A binder for this site on a bacterial BamE domain-containing protein (BamE is an outer membrane protein assembly factor) faced a mixed chemical problem. The strands and loops there present small nonpolar residues, aromatic rings and charged groups close together, and any polar group that gets covered needs a partner to replace the water it loses.

The target sequence was: MIACSRSFEHQPIGEGNVRMLVTAILLVGCAHVGSNFDATSLDWLREGTTKQEIQQKLGTPLRVGSDGGLPTWTYGYYEYRLFGDSNNKDLVLRFASDGTVKSWTFATTFPEEKKKLDPALQP

The binder, a 117-residue nanobody, started as: EVQLVESGGGLVQPGGSLRLSCVGSGRTLEGFYTGWYRQAPGQEPEFLARIDTGGSITYADSVKGRFTISRDLAKSTVYLQMDYLKPEDTAVYYCNAINTDEREFAWGQGTQVTVSS

The predicted pose of the binder on its target:
Amino acid sequence: MIACSRSFEHQPIGEGNVRMLVTAILLVGCAHVGSNFDATSLDWLREGTTKQEIQQKLGTPLRVGSDGGLPTWTYGYYEYRLFGDSNNKDLVLRFASDGTVKSWTFATTFPEEKKKLDPALQP
Amino acid sequence: EVQLVESGGGLVQPGGSLRLSCVGSGRTLEGFYTGWYRQAPGQEPEFLARIDTGGSITYADSVKGRFTISRDLAKSTVYLQMDYLKPEDTAVYYCNAINTDEREFAWGQGTQVTVSS
């Protein structure tokens, strides 16, 4: 368990803090669940990919589940900030009865990853 | 949605003990990751302890053996027992609760712990 992104640590005392005091004692604080798995490229992921290959590339899943009796694995990274934007991403893998990938869903709120998924997105 | 309120902070001498409480309302804490963090002035927040959704507990090395996290789901309360307190434990202590399935979370308001002779 480590602190989240460094966005709040670059806030200078003299400039960033003069504009506002709110009800909170701290300007920033962050917790997270999961590991920041590598989502820069998922091109290796396809129907038929094995659980061993997934674990070698992404490590241990955060969650193991079931969908209609077939196994699922979730890789997730969820940031929860005391103040500011909270971000998350997860990859849900659905397996066939033979233990290979049948389908998957990747979703993210991180701006750079959103831009990669849909380059037509405007800021 | 879940709301959290910490209590139990205060001034204590080195070597003393305190027990922090974090009371949740609005929903049961079942299904939530629940944990404690602290932040000293001028420092980054520090993870202390967490109970996972299945009940597994993790401690930061800096507090292992001195701090004990627990919870009572019937009372919607998470506790942090702090023993053998040192001046470097002086900080604001925050609890949190996180449900990743529902994308719901809360932080408490914080409670000050001061360890000074």

All structures and binding effects described here came from computation rather than experiment. Residues are numbered sequentially along each chain, not by an antibody scheme. Each step was compared with the baseline, the best design up to that point.

The first step changed Ile98 to Lys in the binder's CDR3. The starting design had no reliable placement on the target, so the isoleucine had no assignable contacts. Computed binding went down. The lysine variant could not be placed either, leaving no structural explanation, and Ile98 stayed.

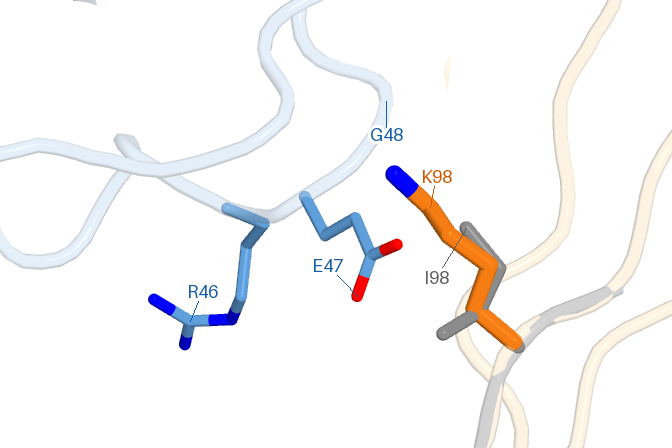
Ile98 to Lys, with the old binder laid onto the new pose, the old side chain in gray, the new one in orange, and target Arg46, Glu47 and Gly48 in blue. Dashes in these pictures mark polar contacts in a single prediction; some don't hold up in repeat predictions, and the text doesn't count them.

Next came Arg103 to Tyr, also in CDR3 and also without defined contacts beforehand. This mutation was expected to help, and it entered the baseline. The nanobody now had a credible pose, with Tyr103 lying against target Tyr78, Asn88 and Asp90 and hydrogen bonding to Asp90. A rigid ring tipped with a hydroxyl probably suited this partly aromatic, partly polar patch better than a flexible cation did.

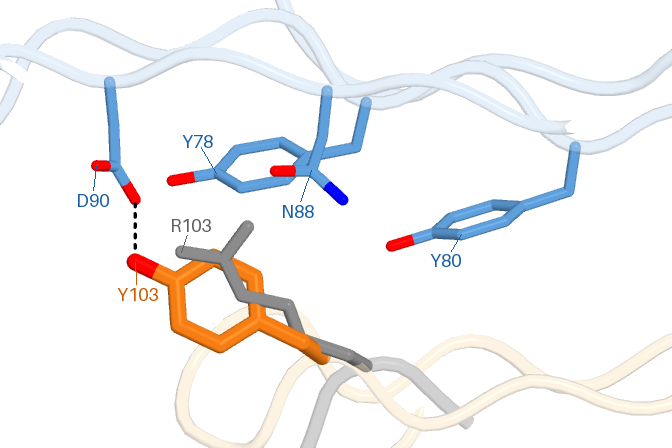
Arg103 to Tyr, with target Tyr78, Tyr80, Asn88 and Asp90.

Thr100 to Arg replaced a CDR3 residue that touched target Val33 and Tyr78 and hydrogen bonded to Arg63. Computed binding fell sharply, so the threonine remained. No dependable pose emerged, perhaps because a long, positive side chain was both crowded here and repelled by the target's Arg63.

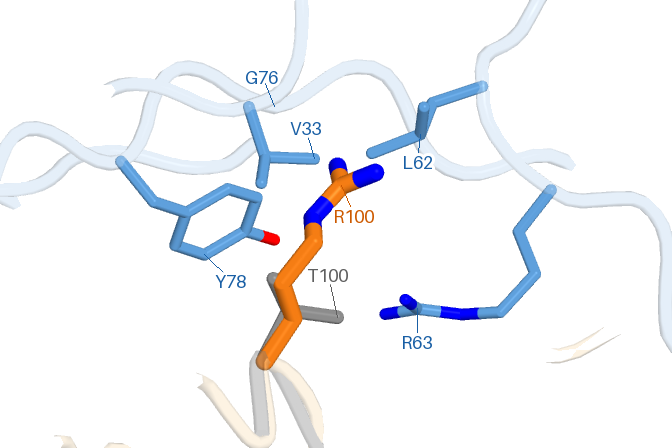
Thr100 to Arg, laid onto the earlier pose, with target Val33, Leu62, Arg63 and Tyr78.

One position along, Asp101 to Tyr altered a residue that formed a salt bridge with target Arg63. Computed binding went up, and the mutation was carried forward. Tyr101 rested against that same arginine. An exposed salt bridge often barely repays the cost of desolvating its charges, so a neutral residue may simply have been cheaper to bring into the interface.

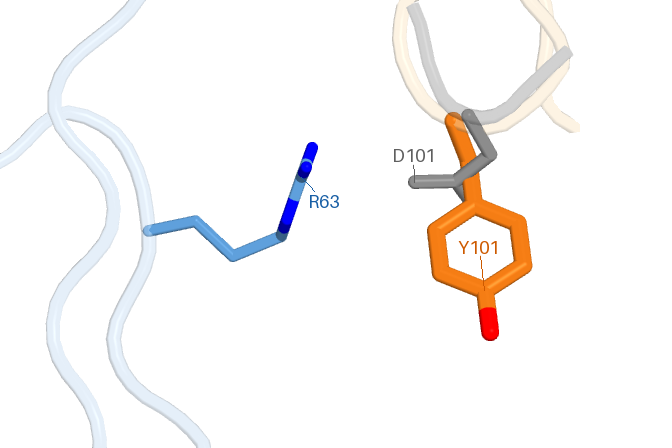
Asp101 to Tyr, beside target Arg63.

Tyr103 to Trp enlarged the binder ring that contacted target Tyr78, Asn88 and Asp90. It was expected to hurt badly and was dropped. The complex could no longer be modelled with confidence. The bulkier indole probably could not fit the patch while also reaching Asp90.

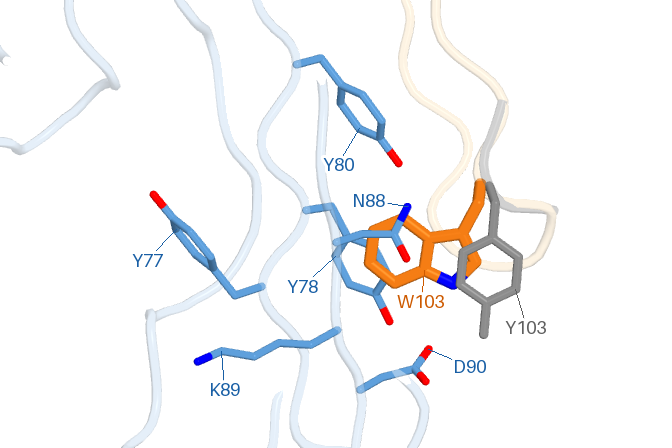
Tyr103 to Trp, laid onto the earlier pose, with target Tyr78, Tyr80, Asn88 and Asp90.

Tyr103 to Leu exchanged the same ring, with its hydrogen bond to target Asp90, for an aliphatic group. Computed binding declined, and the baseline stood. Leucine still touched Tyr78 and Asn88 but lost Asp90 altogether, suggesting that nonpolar packing supplied only part of what tyrosine offered.

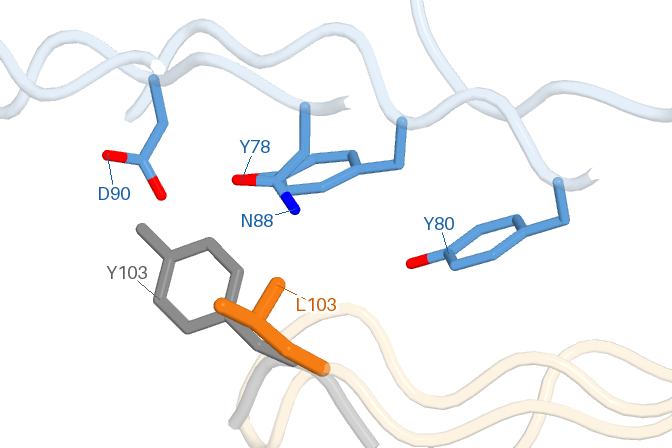
Tyr103 to Leu, with target Tyr78, Tyr80, Asn88 and Asp90.

Tyr103 to Phe removed only the hydroxyl, the group able to hydrogen bond with target Asp90. The result was a large drop in computed binding, so tyrosine was kept. The nanobody adopted a different pose, with Phe103 against target Val33, Leu62, Arg63 and Tyr78. The bond to Asp90 probably helped set the binder's orientation, although its loss alone did not explain why phenylalanine fared worse than leucine.

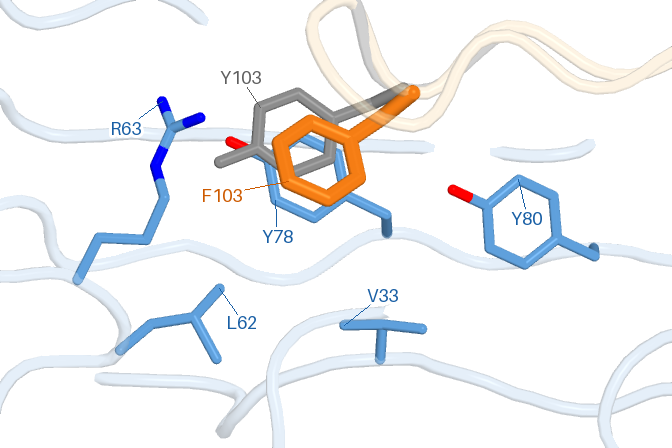
Tyr103 to Phe, with the old binder laid onto the new pose and target Val33, Leu62, Arg63 and Tyr78 drawn.

Thr100 to Ile kept the branched shape of the binder residue beside target Val33 and Tyr78, but removed its hydroxyl, a hydrogen-bond partner for Arg63. Computed binding went down steeply, and the mutation was discarded. The variant had no trustworthy placement. Together with the arginine result, this suggested that position 100 needed to be both small and polar.

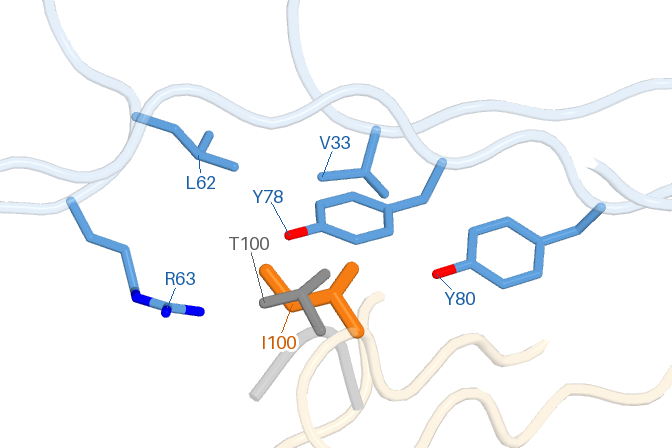
Thr100 to Ile, with target Val33, Leu62, Arg63 and Tyr78.

In the binder's CDR1, Tyr33 to Phe modified a ring that leaned on the target's Val33. This was expected to hurt, and Tyr33 stayed. Phenylalanine maintained the contact with Val33, so the hydroxyl seemed to contribute something that the contacts did not reveal.

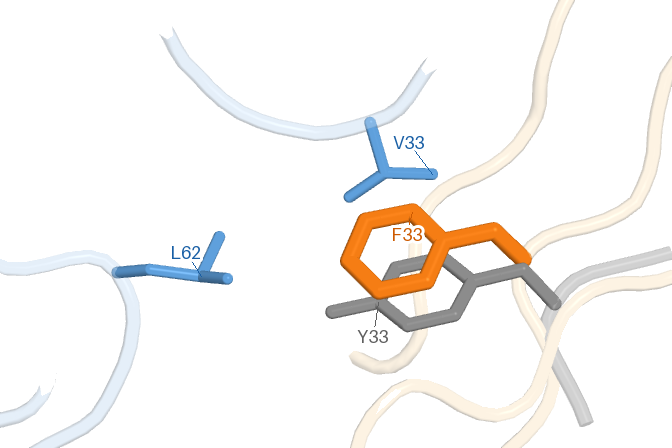
Binder Tyr33 to Phe, with target Val33 and Leu62.

Back in CDR3, Ile98 to Val shortened a side chain now seated among target Ala31, Val33 and Tyr80. Computed binding dropped heavily, leaving the baseline as it was. Valine reached only Tyr80. Isoleucine's extra carbon apparently let it span the nonpolar surface between two target strands.

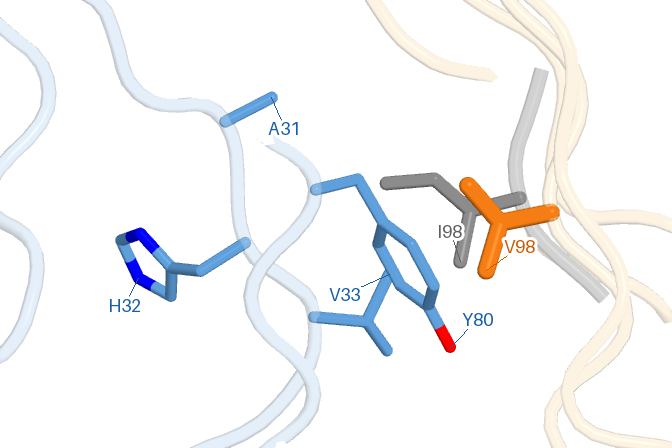
Ile98 to Val, with target Ala31, His32, Val33 and Tyr80.

Phe105 to Leu replaced a CDR3 ring that lay against target Tyr80 and Ser86. A large loss of computed binding followed, and leucine was not adopted. With no convincing pose to inspect, the cause was uncertain, though the branched side chain may have fitted awkwardly beside Tyr80.

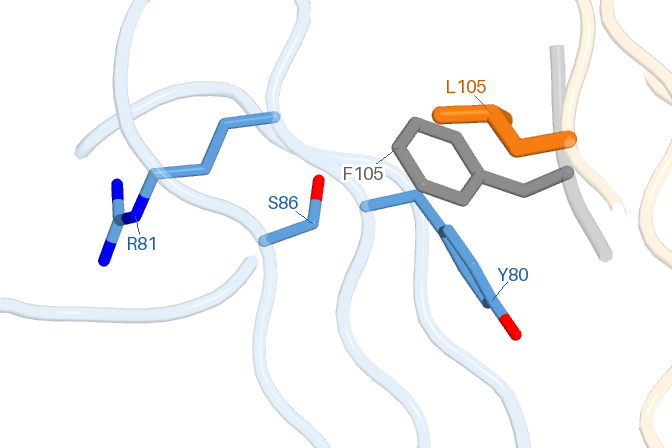
Phe105 to Leu, with target Tyr80, Arg81 and Ser86.

Phe105 to Gly took away that same side chain, the one touching target Tyr80 and Ser86, entirely. Computed binding rose, and Gly105 joined Tyr101 and Tyr103 in the baseline. Glycine only grazed Tyr80, but the backbones of binder Tyr103 and Glu104 gained hydrogen bonds to it, and Ile98 picked up a contact with target His32. The freed space, or glycine's wider range of backbone angles, probably let the loop settle closer to the target.

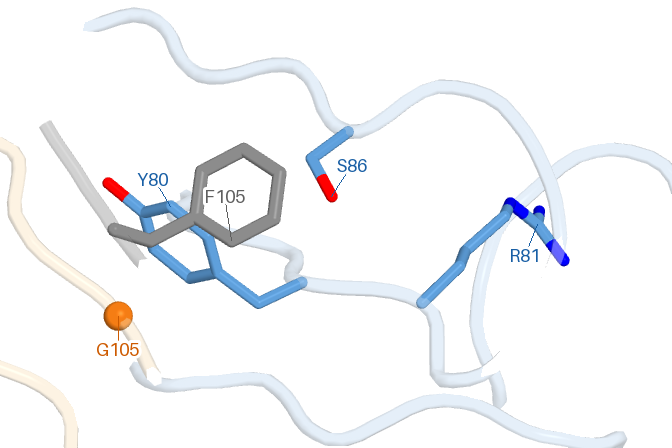
Phe105 to Gly, with target Tyr80, Arg81 and Ser86.

Tyr33 to Ser put a small hydroxyl-bearing residue in place of the CDR1 ring on target Val33. It was expected to hurt severely and was set aside. Serine hardly reached Val33, the pose shifted, and binder Arg50 in CDR2 lost its hydrogen bond to the backbone of target His32. Since neither the ring alone nor a short hydroxyl matched tyrosine, the position seemed to need both features.

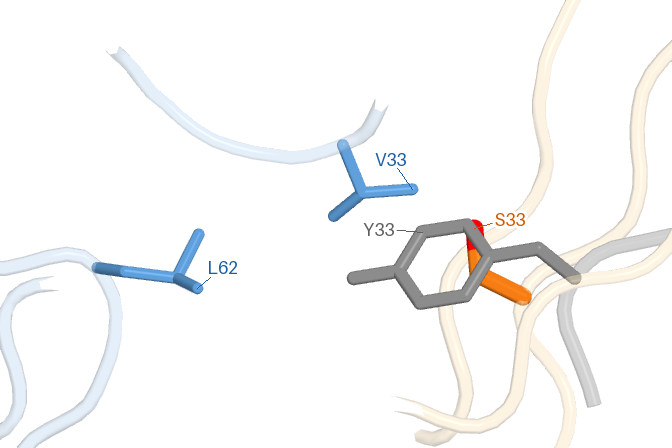
Binder Tyr33 to Ser, with target Val33 and Leu62.

Tyr101 to Gln changed a binder residue that, in this baseline, both touched target Arg63 and hydrogen bonded to it. Computed binding was essentially unchanged, and the baseline kept its tyrosine. Glutamine stayed against Arg63 without the hydrogen bond, implying that neither that bond nor the ring added much.

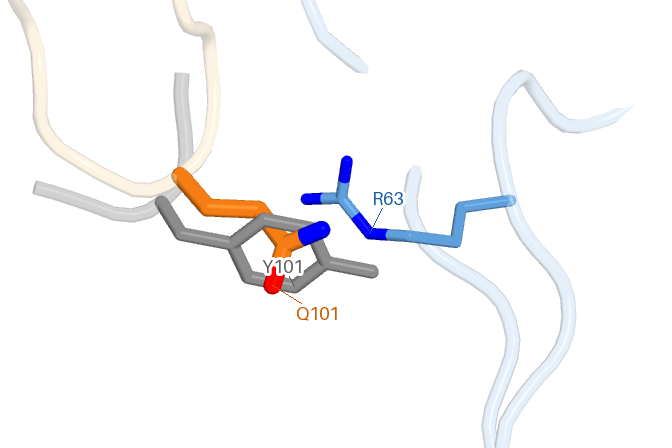
Tyr101 to Gln, beside target Arg63.

Tyr101 to Ile swapped the same partner of target Arg63 for a purely nonpolar one. Computed binding held about level, and Tyr101 again remained. Isoleucine made only glancing contact with the arginine. That such different neutral residues did equally well suggested that the earlier gain here came mainly from removing aspartate.

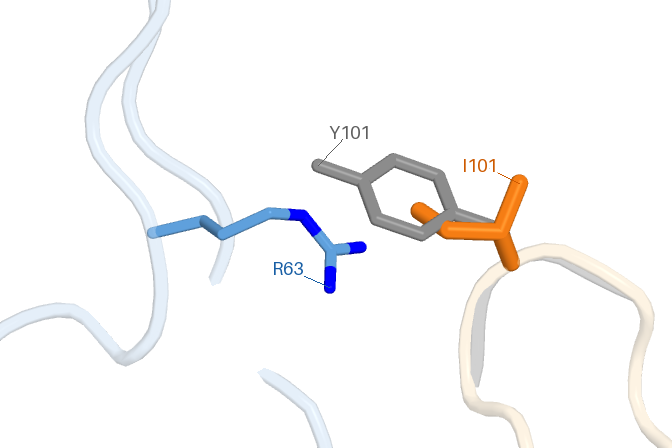
Tyr101 to Ile, beside target Arg63.

At the base of CDR3, Asn96 to Arg lengthened a residue that sat against target Ala31. Computed binding went far down, and asparagine was retained. The variant lacked a well-defined pose, plausibly because a long, charged side chain found neither room nor a suitable partner there.

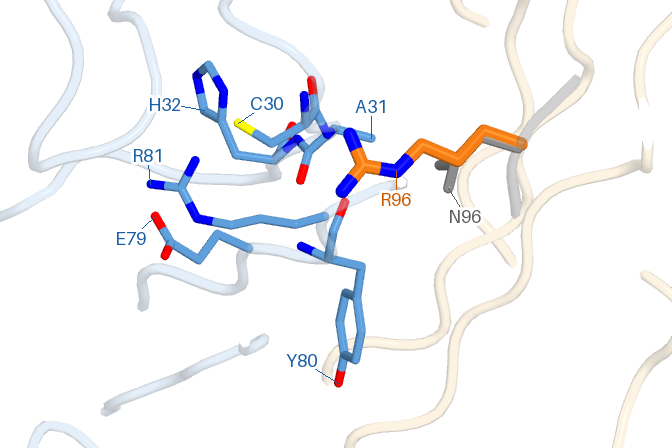
Asn96 to Arg, laid onto the earlier pose, with target Cys30, Ala31, His32 and Tyr80.

The best design overall combined Arg103 to Tyr, Asp101 to Tyr and Phe105 to Gly. Its computed binding was far above that of the start, and its interface was predicted with confidence.

Its sequence was: EVQLVESGGGLVQPGGSLRLSCVGSGRTLEGFYTGWYRQAPGQEPEFLARIDTGGSITYADSVKGRFTISRDLAKSTVYLQMDYLKPEDTAVYYCNAINTYEYEGAWGQGTQVTVSS

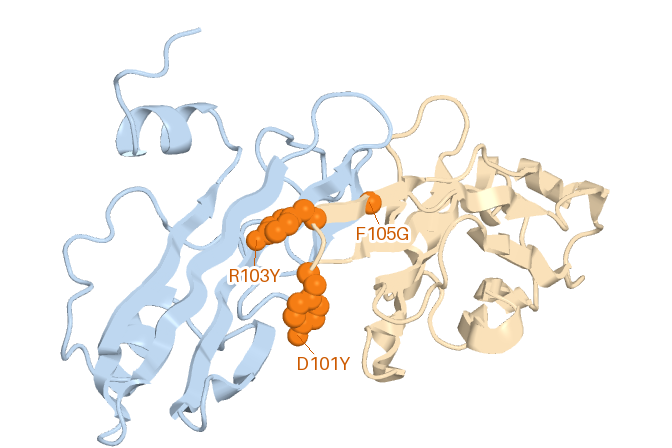
The whole final complex, with the target in pale blue, the binder in pale orange and the side chains that differ from the start as orange spheres.

The predictions favored an interface carried mainly by CDR3: tyrosine at 103 to reach target Asp90, a small polar threonine at 100 beside Arg63, isoleucine at 98 to span Ala31, Val33 and Tyr80, and a compact asparagine at 96. Glycine did best at 105, where it came with backbone hydrogen bonds to target Tyr80, while 101 accepted varied neutral residues. Binder Tyr33 and Arg50 supported the loop. Binder Tyr37, Pro45, Phe47, Tyr94 and Trp107 added framework contacts, though these, like Arg50, were never varied. The predictions disfavored long positive side chains at 96, 98, 100 and 103, aspartate at 101, isoleucine at 100, leucine at 105, a shorter residue at 98, and every replacement tried for Tyr33 or Tyr103.